User: The target is a PqqD family protein from Nocardia, and the binder is a nanobody. Residues are numbered sequentially along each chain.
Target sequence: MNTPSPTMPTAAAASVTRTGDMWTLVPSTADGEVLVVNHTGHQIFQHCDGRHSASDIAHELAEMTGVSADDVIEDVTRFVHRLAAAGLVAR
Starting nanobody sequence: QVQLQESGGGLVQPGGSLRLSCAASGSFFSLNTMGWYRQAPGKQREPVAISYPDGSTEYAEPVKGRFTISRDNAQNKVYLQMNSLKPEDTAVYYCWLKSFFTSEESWGQGTQVTVSS
The structures are modelled, and every effect on binding discussed here is likewise a computed estimate of the interface, not a laboratory measurement. Take D54N first. D54 sits in CDR2 and makes only slight contact with the target's T65 and V67. True or false: this mutation is predicted to cost the binder some of its binding to the target.

Reply: False; it is predicted to gain binding. N54 makes no steady contact with the target, so new contacts don't explain the gain. One possible reason is that a neutral amide is easier to place against the target than a charged carboxylate. N54 joins the parent sequence.

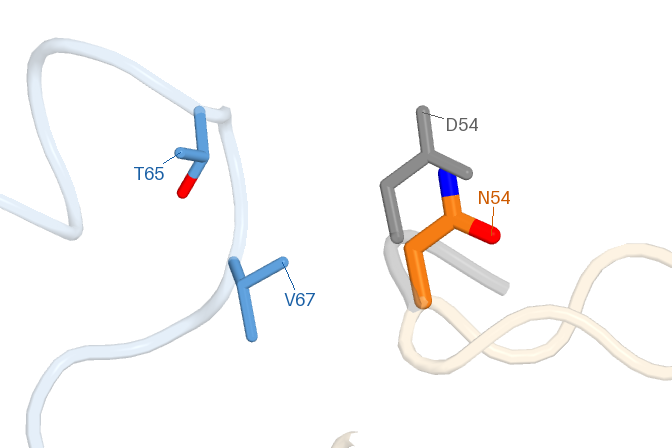
D54N near target residues T65 and V67, with the old side chain in gray, the new one in orange and the target in blue. The close-ups each come from a single predicted structure, whose polar contacts are dashed; a bond that most other predictions lack is treated as absent in the text.

User: Now L31E with S99K. L31, in CDR1, packs against the target's V67, V72 and D75, and its backbone hydrogen-bonds to D75. S99, in CDR3, lightly touches N38. Would this variant be a stronger or a weaker candidate for binding the target?

Reply: Weaker, by a large predicted margin. The model no longer places either new residue reliably, so there are no new contacts to interpret. E31 would bring a negative charge to a spot lined by valines and the acidic D75, a likely source of trouble, but the pair can't be separated. The parent sequence keeps L31 and S99.

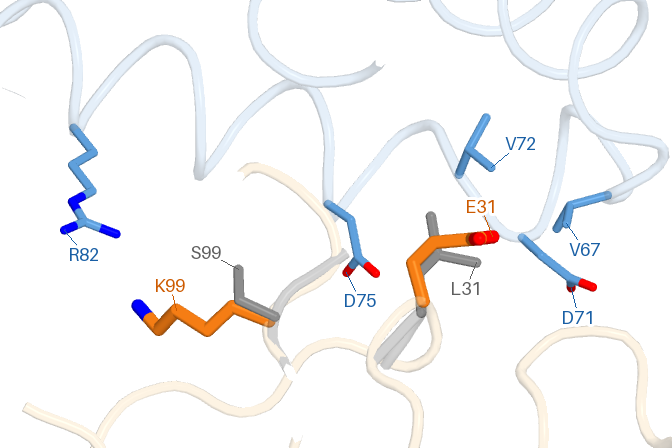
L31E and S99K, laid onto the earlier design's pose, near target residues V67, D71, V72, D75 and R82.

User: What about L31Y, P53T and F100I together? L31 has the contacts just described, P53 in CDR2 grazes V67, and F100 in CDR3 packs on T40 and T65 while its backbone hydrogen-bonds to N38. Is predicted binding impaired by these mutations?

Reply: Yes, impaired. Y31 packs on D71 and V72 but gives up V67, keeping the backbone bond to D75. T53 still grazes V67. I100 keeps its backbone bond to N38 but loses the packing on T40 and T65, probably because it is smaller than phenylalanine. Elsewhere, F101 gains L61, while S30's side chain loses its hydrogen bond to D75. No single mutation can be blamed, and the parent sequence is unchanged.

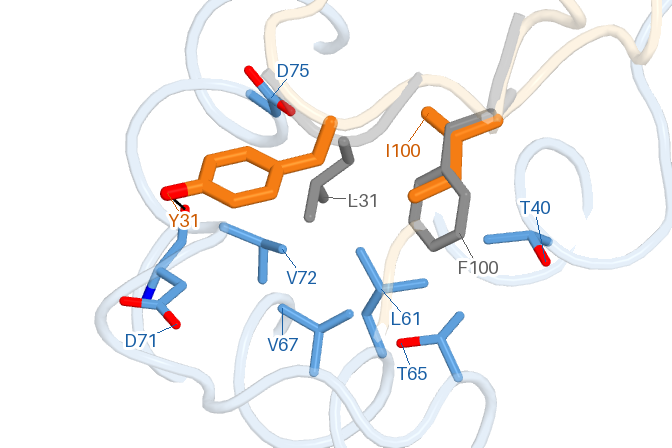
L31Y and F100I near target residues T40, L61, T65, V67, D71, V72 and D75.

User: Next, F29Y with T102F. F29, in CDR1, packs on the helical residues D75, R78 and F79. T102, in CDR3, packs on V37, in a strand. Can this variant out-bind the parent sequence in the predictions?

Reply: Yes, it can. Y29 keeps the same three partners. F102 reaches L35, V37 and F79, and its backbone hydrogen-bonds to N38. Around it, S99 gains a backbone bond to N38, S103 pairs backbone to backbone with V36, and F101 picks up V76; F101 loses G41 and S103 loses its bond to N38. The large aromatic ring at 102 probably suits this greasy patch, though the two mutations weren't separated. Both are carried forward.

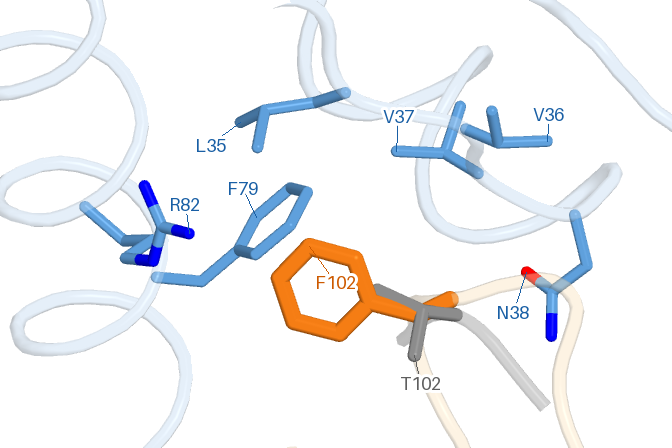
T102F near target residues L35, V36, V37, N38, F79 and R82.

User: Consider Y29F, S30L and F101W. Y29 packs on D75, R78 and F79. S30 bonds to D75 through both backbone and side chain. F101, in CDR3, packs on T40, I44, D75, V76 and F79, and pairs backbone to backbone with N38. May I ask whether this variant is predicted to bind the target less or more avidly than the parent sequence?

Reply: Less avidly. F29 keeps its partners. L30 packs on D71 and keeps the backbone bond to D75, but has no side-chain bond to offer. W101 keeps everything F101 had and adds L61. The contacts therefore don't explain the drop well; the bulk of tryptophan may come at a cost in a crowded spot, but that is only a guess. The parent sequence stands.

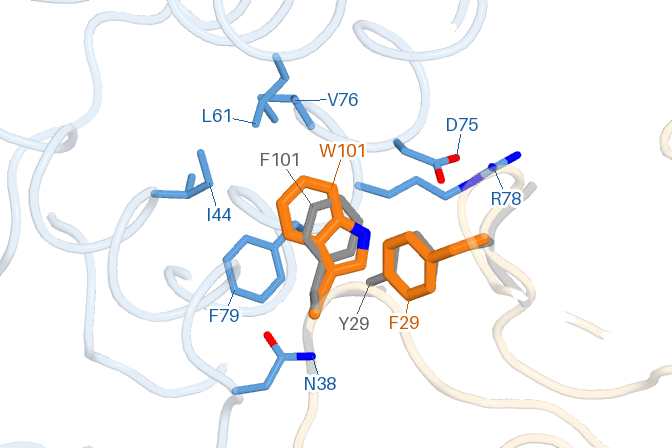
Y29F and F101W near target residues N38, I44, L61, D75, V76, R78 and F79.

User: Then S30I on its own, replacing the serine that bonds to D75 through backbone and side chain. Does this variant retain less predicted affinity for the target than the parent sequence?

Reply: No, it retains about the same. I30 packs on D71 and keeps the backbone bond to D75, while the side-chain bond disappears. F101 also regains G41. The added packing plausibly offsets the lost hydrogen bond. With no predicted advantage, the mutation isn't adopted, and S30 stays.

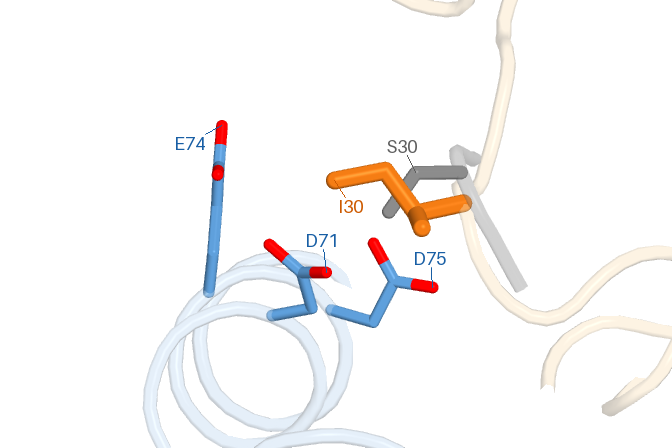
S30I near target residues D71, E74 and D75.

User: Now Y29W with F100Y. Y29 packs on D75, R78 and F79; F100 packs on T40 and T65, with its backbone bonded to N38. True or false: these mutations are predicted to cost the binder some of its binding to the target.

Reply: True, some binding is predicted to be lost. W29 holds the same three partners. Y100 keeps the backbone bond and T40, but exchanges T65 for L61. With so little changed, the contacts offer no clear reason, and the two mutations can't be told apart. The parent sequence remains.

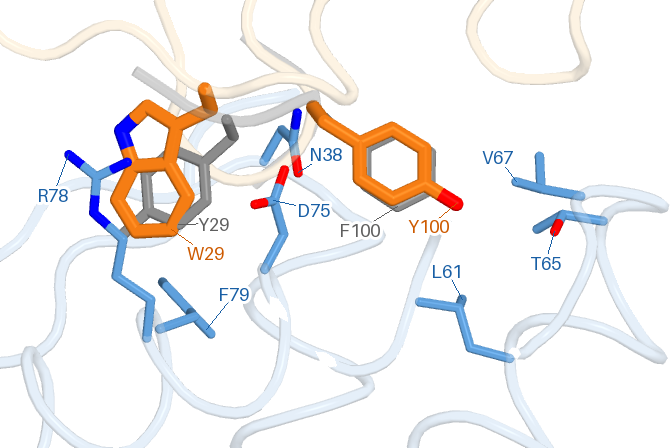
Y29W and F100Y near target residues N38, L61, T65, V67, D75, R78 and F79.

User: F100T with F102L, then. F100 has the contacts just given. F102 packs on L35, V37 and F79, with a backbone bond to N38. Would this variant be a stronger or a weaker candidate for binding the target?

Reply: Weaker, the predictions say. T100 keeps only its backbone bond to N38, and L102 packs on F79 alone. S103's side chain gains bonds to the backbones of V37 and N38 but stops packing on V37; F101 gains G41 and loses V76. The likely reason is that two smaller side chains cover less of the target than two phenylalanines. The parent sequence keeps both.

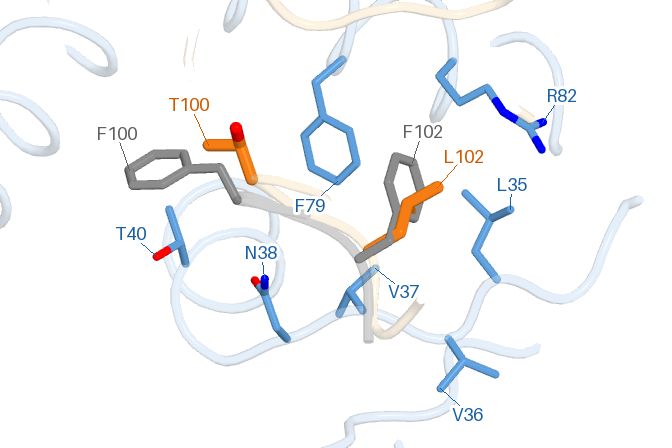
F100T and F102L near target residues L35, V36, V37, N38, T40, F79 and R82.

User: Try S30I, S99D and F100G together. S30 bonds to D75 through backbone and side chain, S99 bonds to N38 through its backbone, and F100 does the same while packing on T40 and T65. Is predicted binding impaired by these mutations?

Reply: Not at all; it's enhanced. I30 packs on D71 and keeps its backbone bond to D75. D99 and G100 keep their backbone bonds to N38, but G100 gives up the packing on T40 and T65. S27 gains a hydrogen bond to R78, L31 gains T65 and F101 gains G41; Y29 loses F79, L31 loses D75 and F101 loses V76. These exchanges don't single out a cause. Since S30I alone changed little, the gain probably involves D99, G100 or the combination. All three mutations enter the parent sequence.

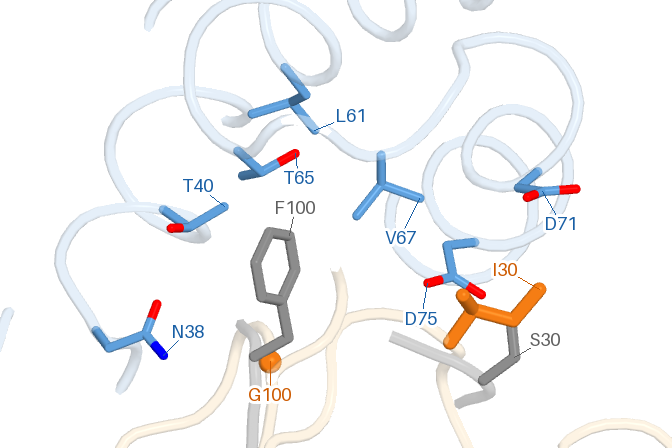
S30I and F100G near target residues N38, T40, L61, T65, V67, D71 and D75.

User: What of F101L with S103T? F101 now packs on T40, G41, I44, L61, D75 and F79, and pairs with N38 through the backbone. S103 packs on M22, V36 and V37 and pairs with V36 through the backbone. Can this variant out-bind the parent sequence in the predictions?

Reply: No, it falls short. L101 keeps the N38 pairing but loses L61 and D75. T103 keeps its packing but loses the pairing with V36. F102 gains a backbone bond to N38, and L31 loses T65. Leucine's smaller, non-aromatic side chain may fill the site less well, though T103 could share the blame. The parent sequence is unchanged.

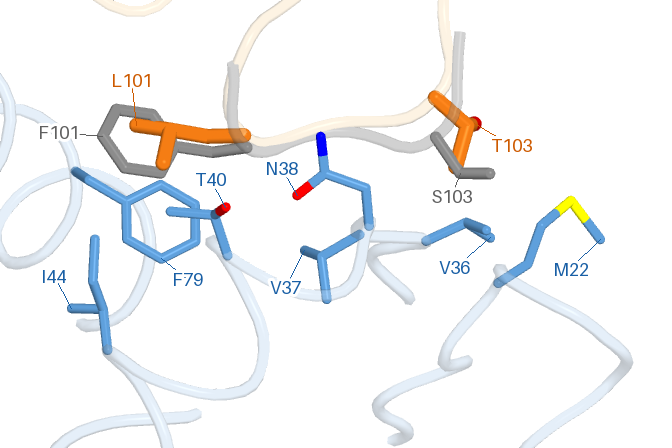
F101L and S103T near target residues M22, V36, V37, N38, T40, I44 and F79.

User: Now L31K with F101G. L31 currently packs on L61, T65, V67 and V72, with a backbone bond to D75, and F101 has the broad contacts just described. Is this variant predicted to bind the target less or more avidly than the parent sequence?

Reply: Far less avidly. The model gives no dependable placement for K31 or G101. The likely reason is that a charged chain replaces a greasy one while glycine removes F101's ring altogether, but the two effects are entangled. The parent sequence keeps L31 and F101.

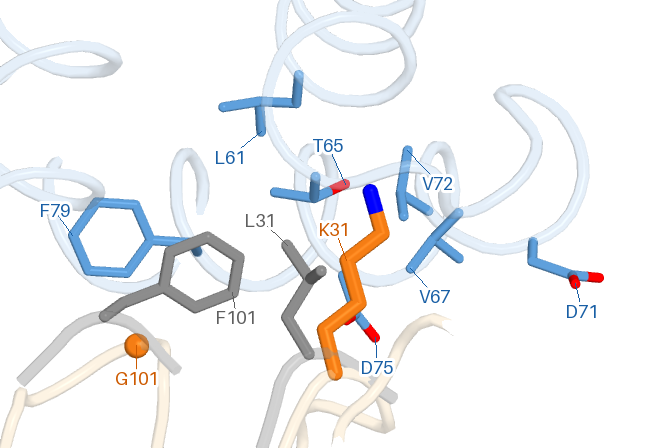
L31K and F101G, laid onto the earlier design's pose, near target residues L61, T65, V67, D71, V72, D75 and F79.

User: And F28W, L31N and P53M? F28, in CDR1, bonds to R78 through its backbone; L31 packs on L61, T65, V67 and V72 and bonds to D75 through its backbone; P53 grazes V67. Does this variant retain less predicted affinity for the target than the parent sequence?

Reply: Yes, far less. None of the three new residues has a reliable modelled position. Polar N31 is a poor match for a greasy patch, which may contribute, but W28 and M53 changed at the same time. The parent sequence stays as it was.

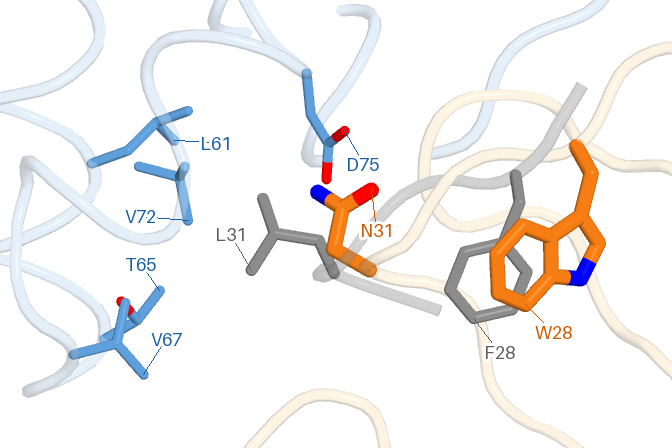
F28W and L31N near target residues L61, T65, V67, V72 and D75.

User: Take Y29F, G100F and F102T. Y29 packs on D75 and R78, G100 bonds to N38 through its backbone, and F102 packs on L35, V37, F79 and R82. True or false: these mutations are predicted to cost the binder some of its binding to the target.

Reply: True, binding is predicted to fall. F29 adds F79, and F100 adds T40 and T65 while keeping its backbone bond. T102, however, packs only on V37. L31 exchanges T65 for D75, S103 gains a bond to N38, S27 loses R78, and D99 loses its backbone bond to N38. The small, polar T102 probably leaves much of its patch uncovered, though the share of each mutation is unknown. The parent sequence stands.

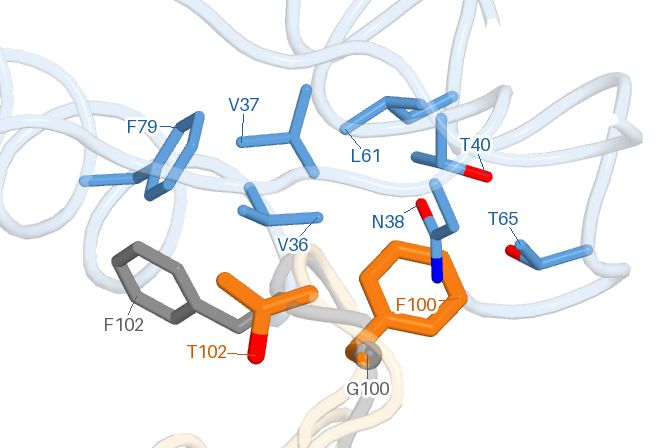
G100F and F102T near target residues V36, V37, N38, T40, L61, T65 and F79.

User: L31M with F102W next. L31 packs on L61, T65, V67 and V72, with a backbone bond to D75; F102 packs on L35, V37, F79 and R82. Would this variant be a stronger or a weaker candidate for binding the target?

Reply: Neither; it is predicted to be about equivalent. M31 keeps V67, V72 and the backbone bond, but loses L61 and T65. W102 keeps all four partners and adds a backbone bond to N38. I30 gains V72, N54's side chain bonds to the backbone of T65, and F101 loses G41. Both replacements preserve the greasy character of their positions, which may be why little changes. The parent sequence keeps L31 and F102.

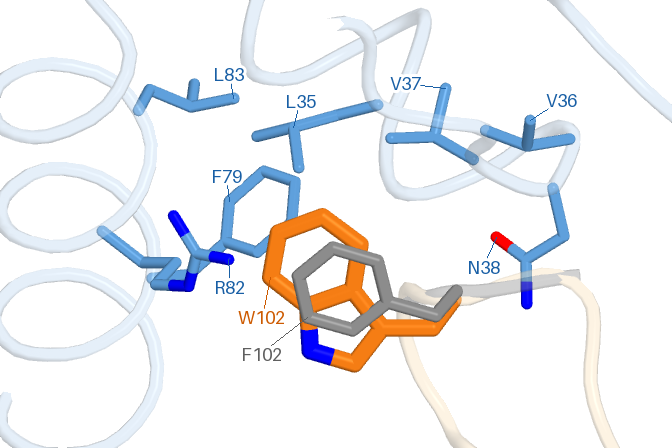
F102W near target residues L35, V36, V37, N38, F79, R82 and L83.

User: D99A alone? D99 bonds to N38 through its backbone. Is predicted binding impaired by this mutation?

Reply: Yes, impaired. A99 keeps that backbone bond, but S27 loses its hydrogen bond to R78. The missing carboxylate had no direct contact with the target, so its role is probably indirect, and the contacts explain the loss only in part. D99 remains in the parent sequence.

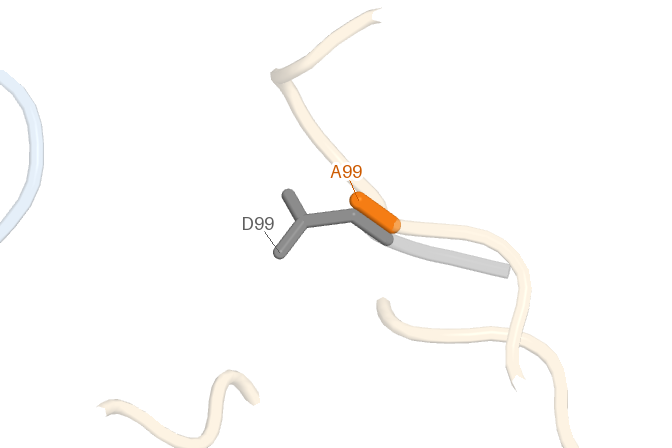
D99A in CDR3, with no target residue close enough to be drawn.

User: Y29F, F102T and S103G, then. Y29 packs on D75 and R78; F102 on L35, V37, F79 and R82; S103 on M22, V36 and V37, with backbone pairing to V36. Can this variant out-bind the parent sequence in the predictions?

Reply: No, it falls short. F29 packs on D75 and F79 but not R78. T102 has only slight contacts, spread over M22, V36, V37, N38, F79 and R82, and G103 merely grazes N38. D99 also loses its backbone bond to N38. Shrinking two neighboring side chains probably weakens the packing along the strand, with Y29F's part unresolved. The parent sequence is kept.

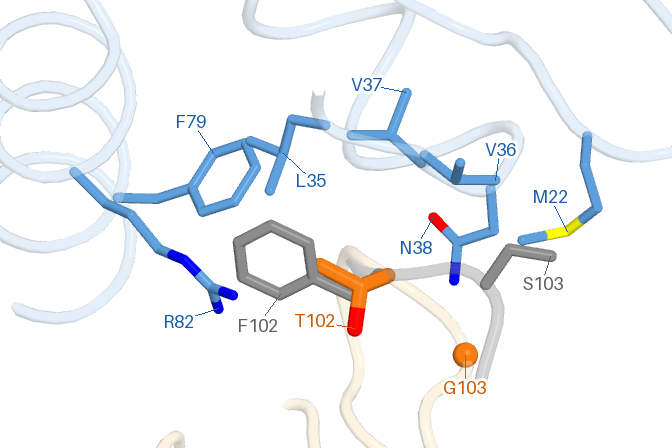
F102T and S103G near target residues M22, L35, V36, V37, N38, F79 and R82.

User: Consider F28L, P53L and F101M. F28 bonds to R78 through its backbone, P53 grazes V67, and F101 packs on T40, G41, I44, L61, D75 and F79 while pairing with N38. Is this variant predicted to bind the target less or more avidly than the parent sequence?

Reply: Far less avidly. Yet L28 keeps its backbone bond, L53 now packs on V67, and M101 loses only G41 and L61. Y29 gains F79, N54 gains T65, and F102 gains a backbone bond to N38. The contacts don't account for so large a drop; losing the aromatic ring at 101 may contribute. The parent sequence is unchanged.

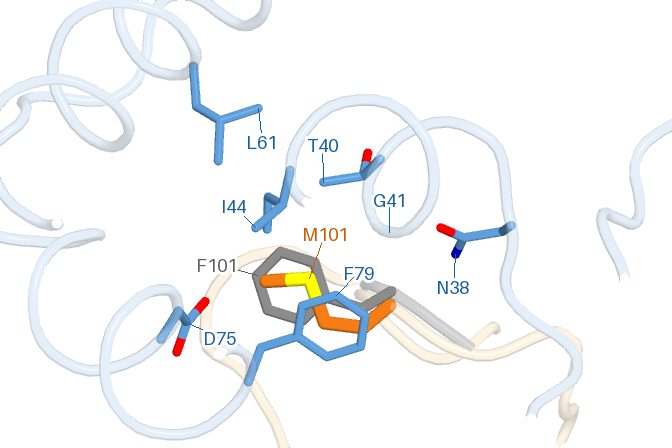
F101M near target residues N38, T40, G41, I44, L61, D75 and F79.

User: Which sequence is the overall best, then?

Reply: The parent sequence as it now stands, carrying F29Y, S30I, D54N, S99D, F100G and T102F. It is predicted to bind far better than the start, and its modelled interface is confident.
Final nanobody sequence: QVQLQESGGGLVQPGGSLRLSCAASGSFYILNTMGWYRQAPGKQREPVAISYPNGSTEYAEPVKGRFTISRDNAQNKVYLQMNSLKPEDTAVYYCWLKDGFFSEESWGQGTQVTVSS

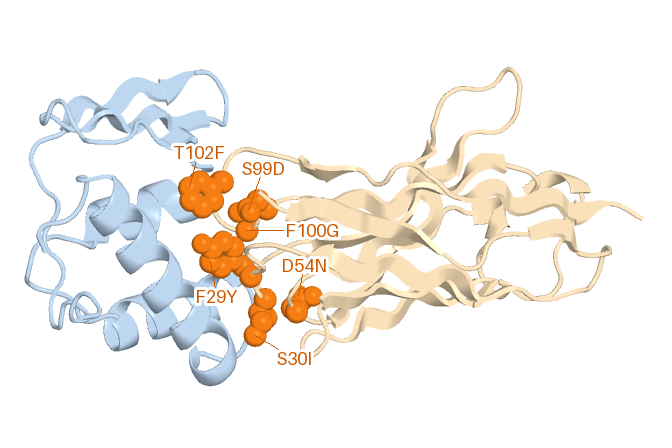
The whole final complex, with the target in pale blue, the nanobody in pale orange and the side chains that differ from the start as orange spheres.

User: What does this target want from a binder?

Reply: The predictions favor greasy side chains at three positions. At 31, leucine packs on L61, T65, V67 and V72. Methionine held level alongside F102W, while variants with glutamate, lysine or asparagine there fell far. At 101, phenylalanine fills the site around T40, I44, L61 and F79; every variant with tryptophan, leucine, methionine or glycine did worse, though always with other mutations present. At 102, a large aromatic suits L35, V37, F79 and R82: phenylalanine or tryptophan, rather than leucine or threonine.

Beside them, S103 pairs with V36 through its backbone, and variants with threonine or glycine there lost that pairing and did worse. At 99, aspartate is favored over alanine in a direct comparison. Glycine at 100 belongs to the best combination, so packing there seems dispensable, but its own effect was never isolated. Asparagine is favored over aspartate at 54, also directly. At 30, serine and isoleucine came out level when compared alone, both keeping the backbone bond to D75.

Tyrosine at 29 is a reasonable choice, but its advantage over phenylalanine or tryptophan is unproven. Changes at 28 and 53 appeared only in losing combinations, so leaving F28 and P53 alone is the cautious course. Above all, the predictions advise against putting charge or strong polarity at 31, or giving up the aromatic rings at 101 and 102.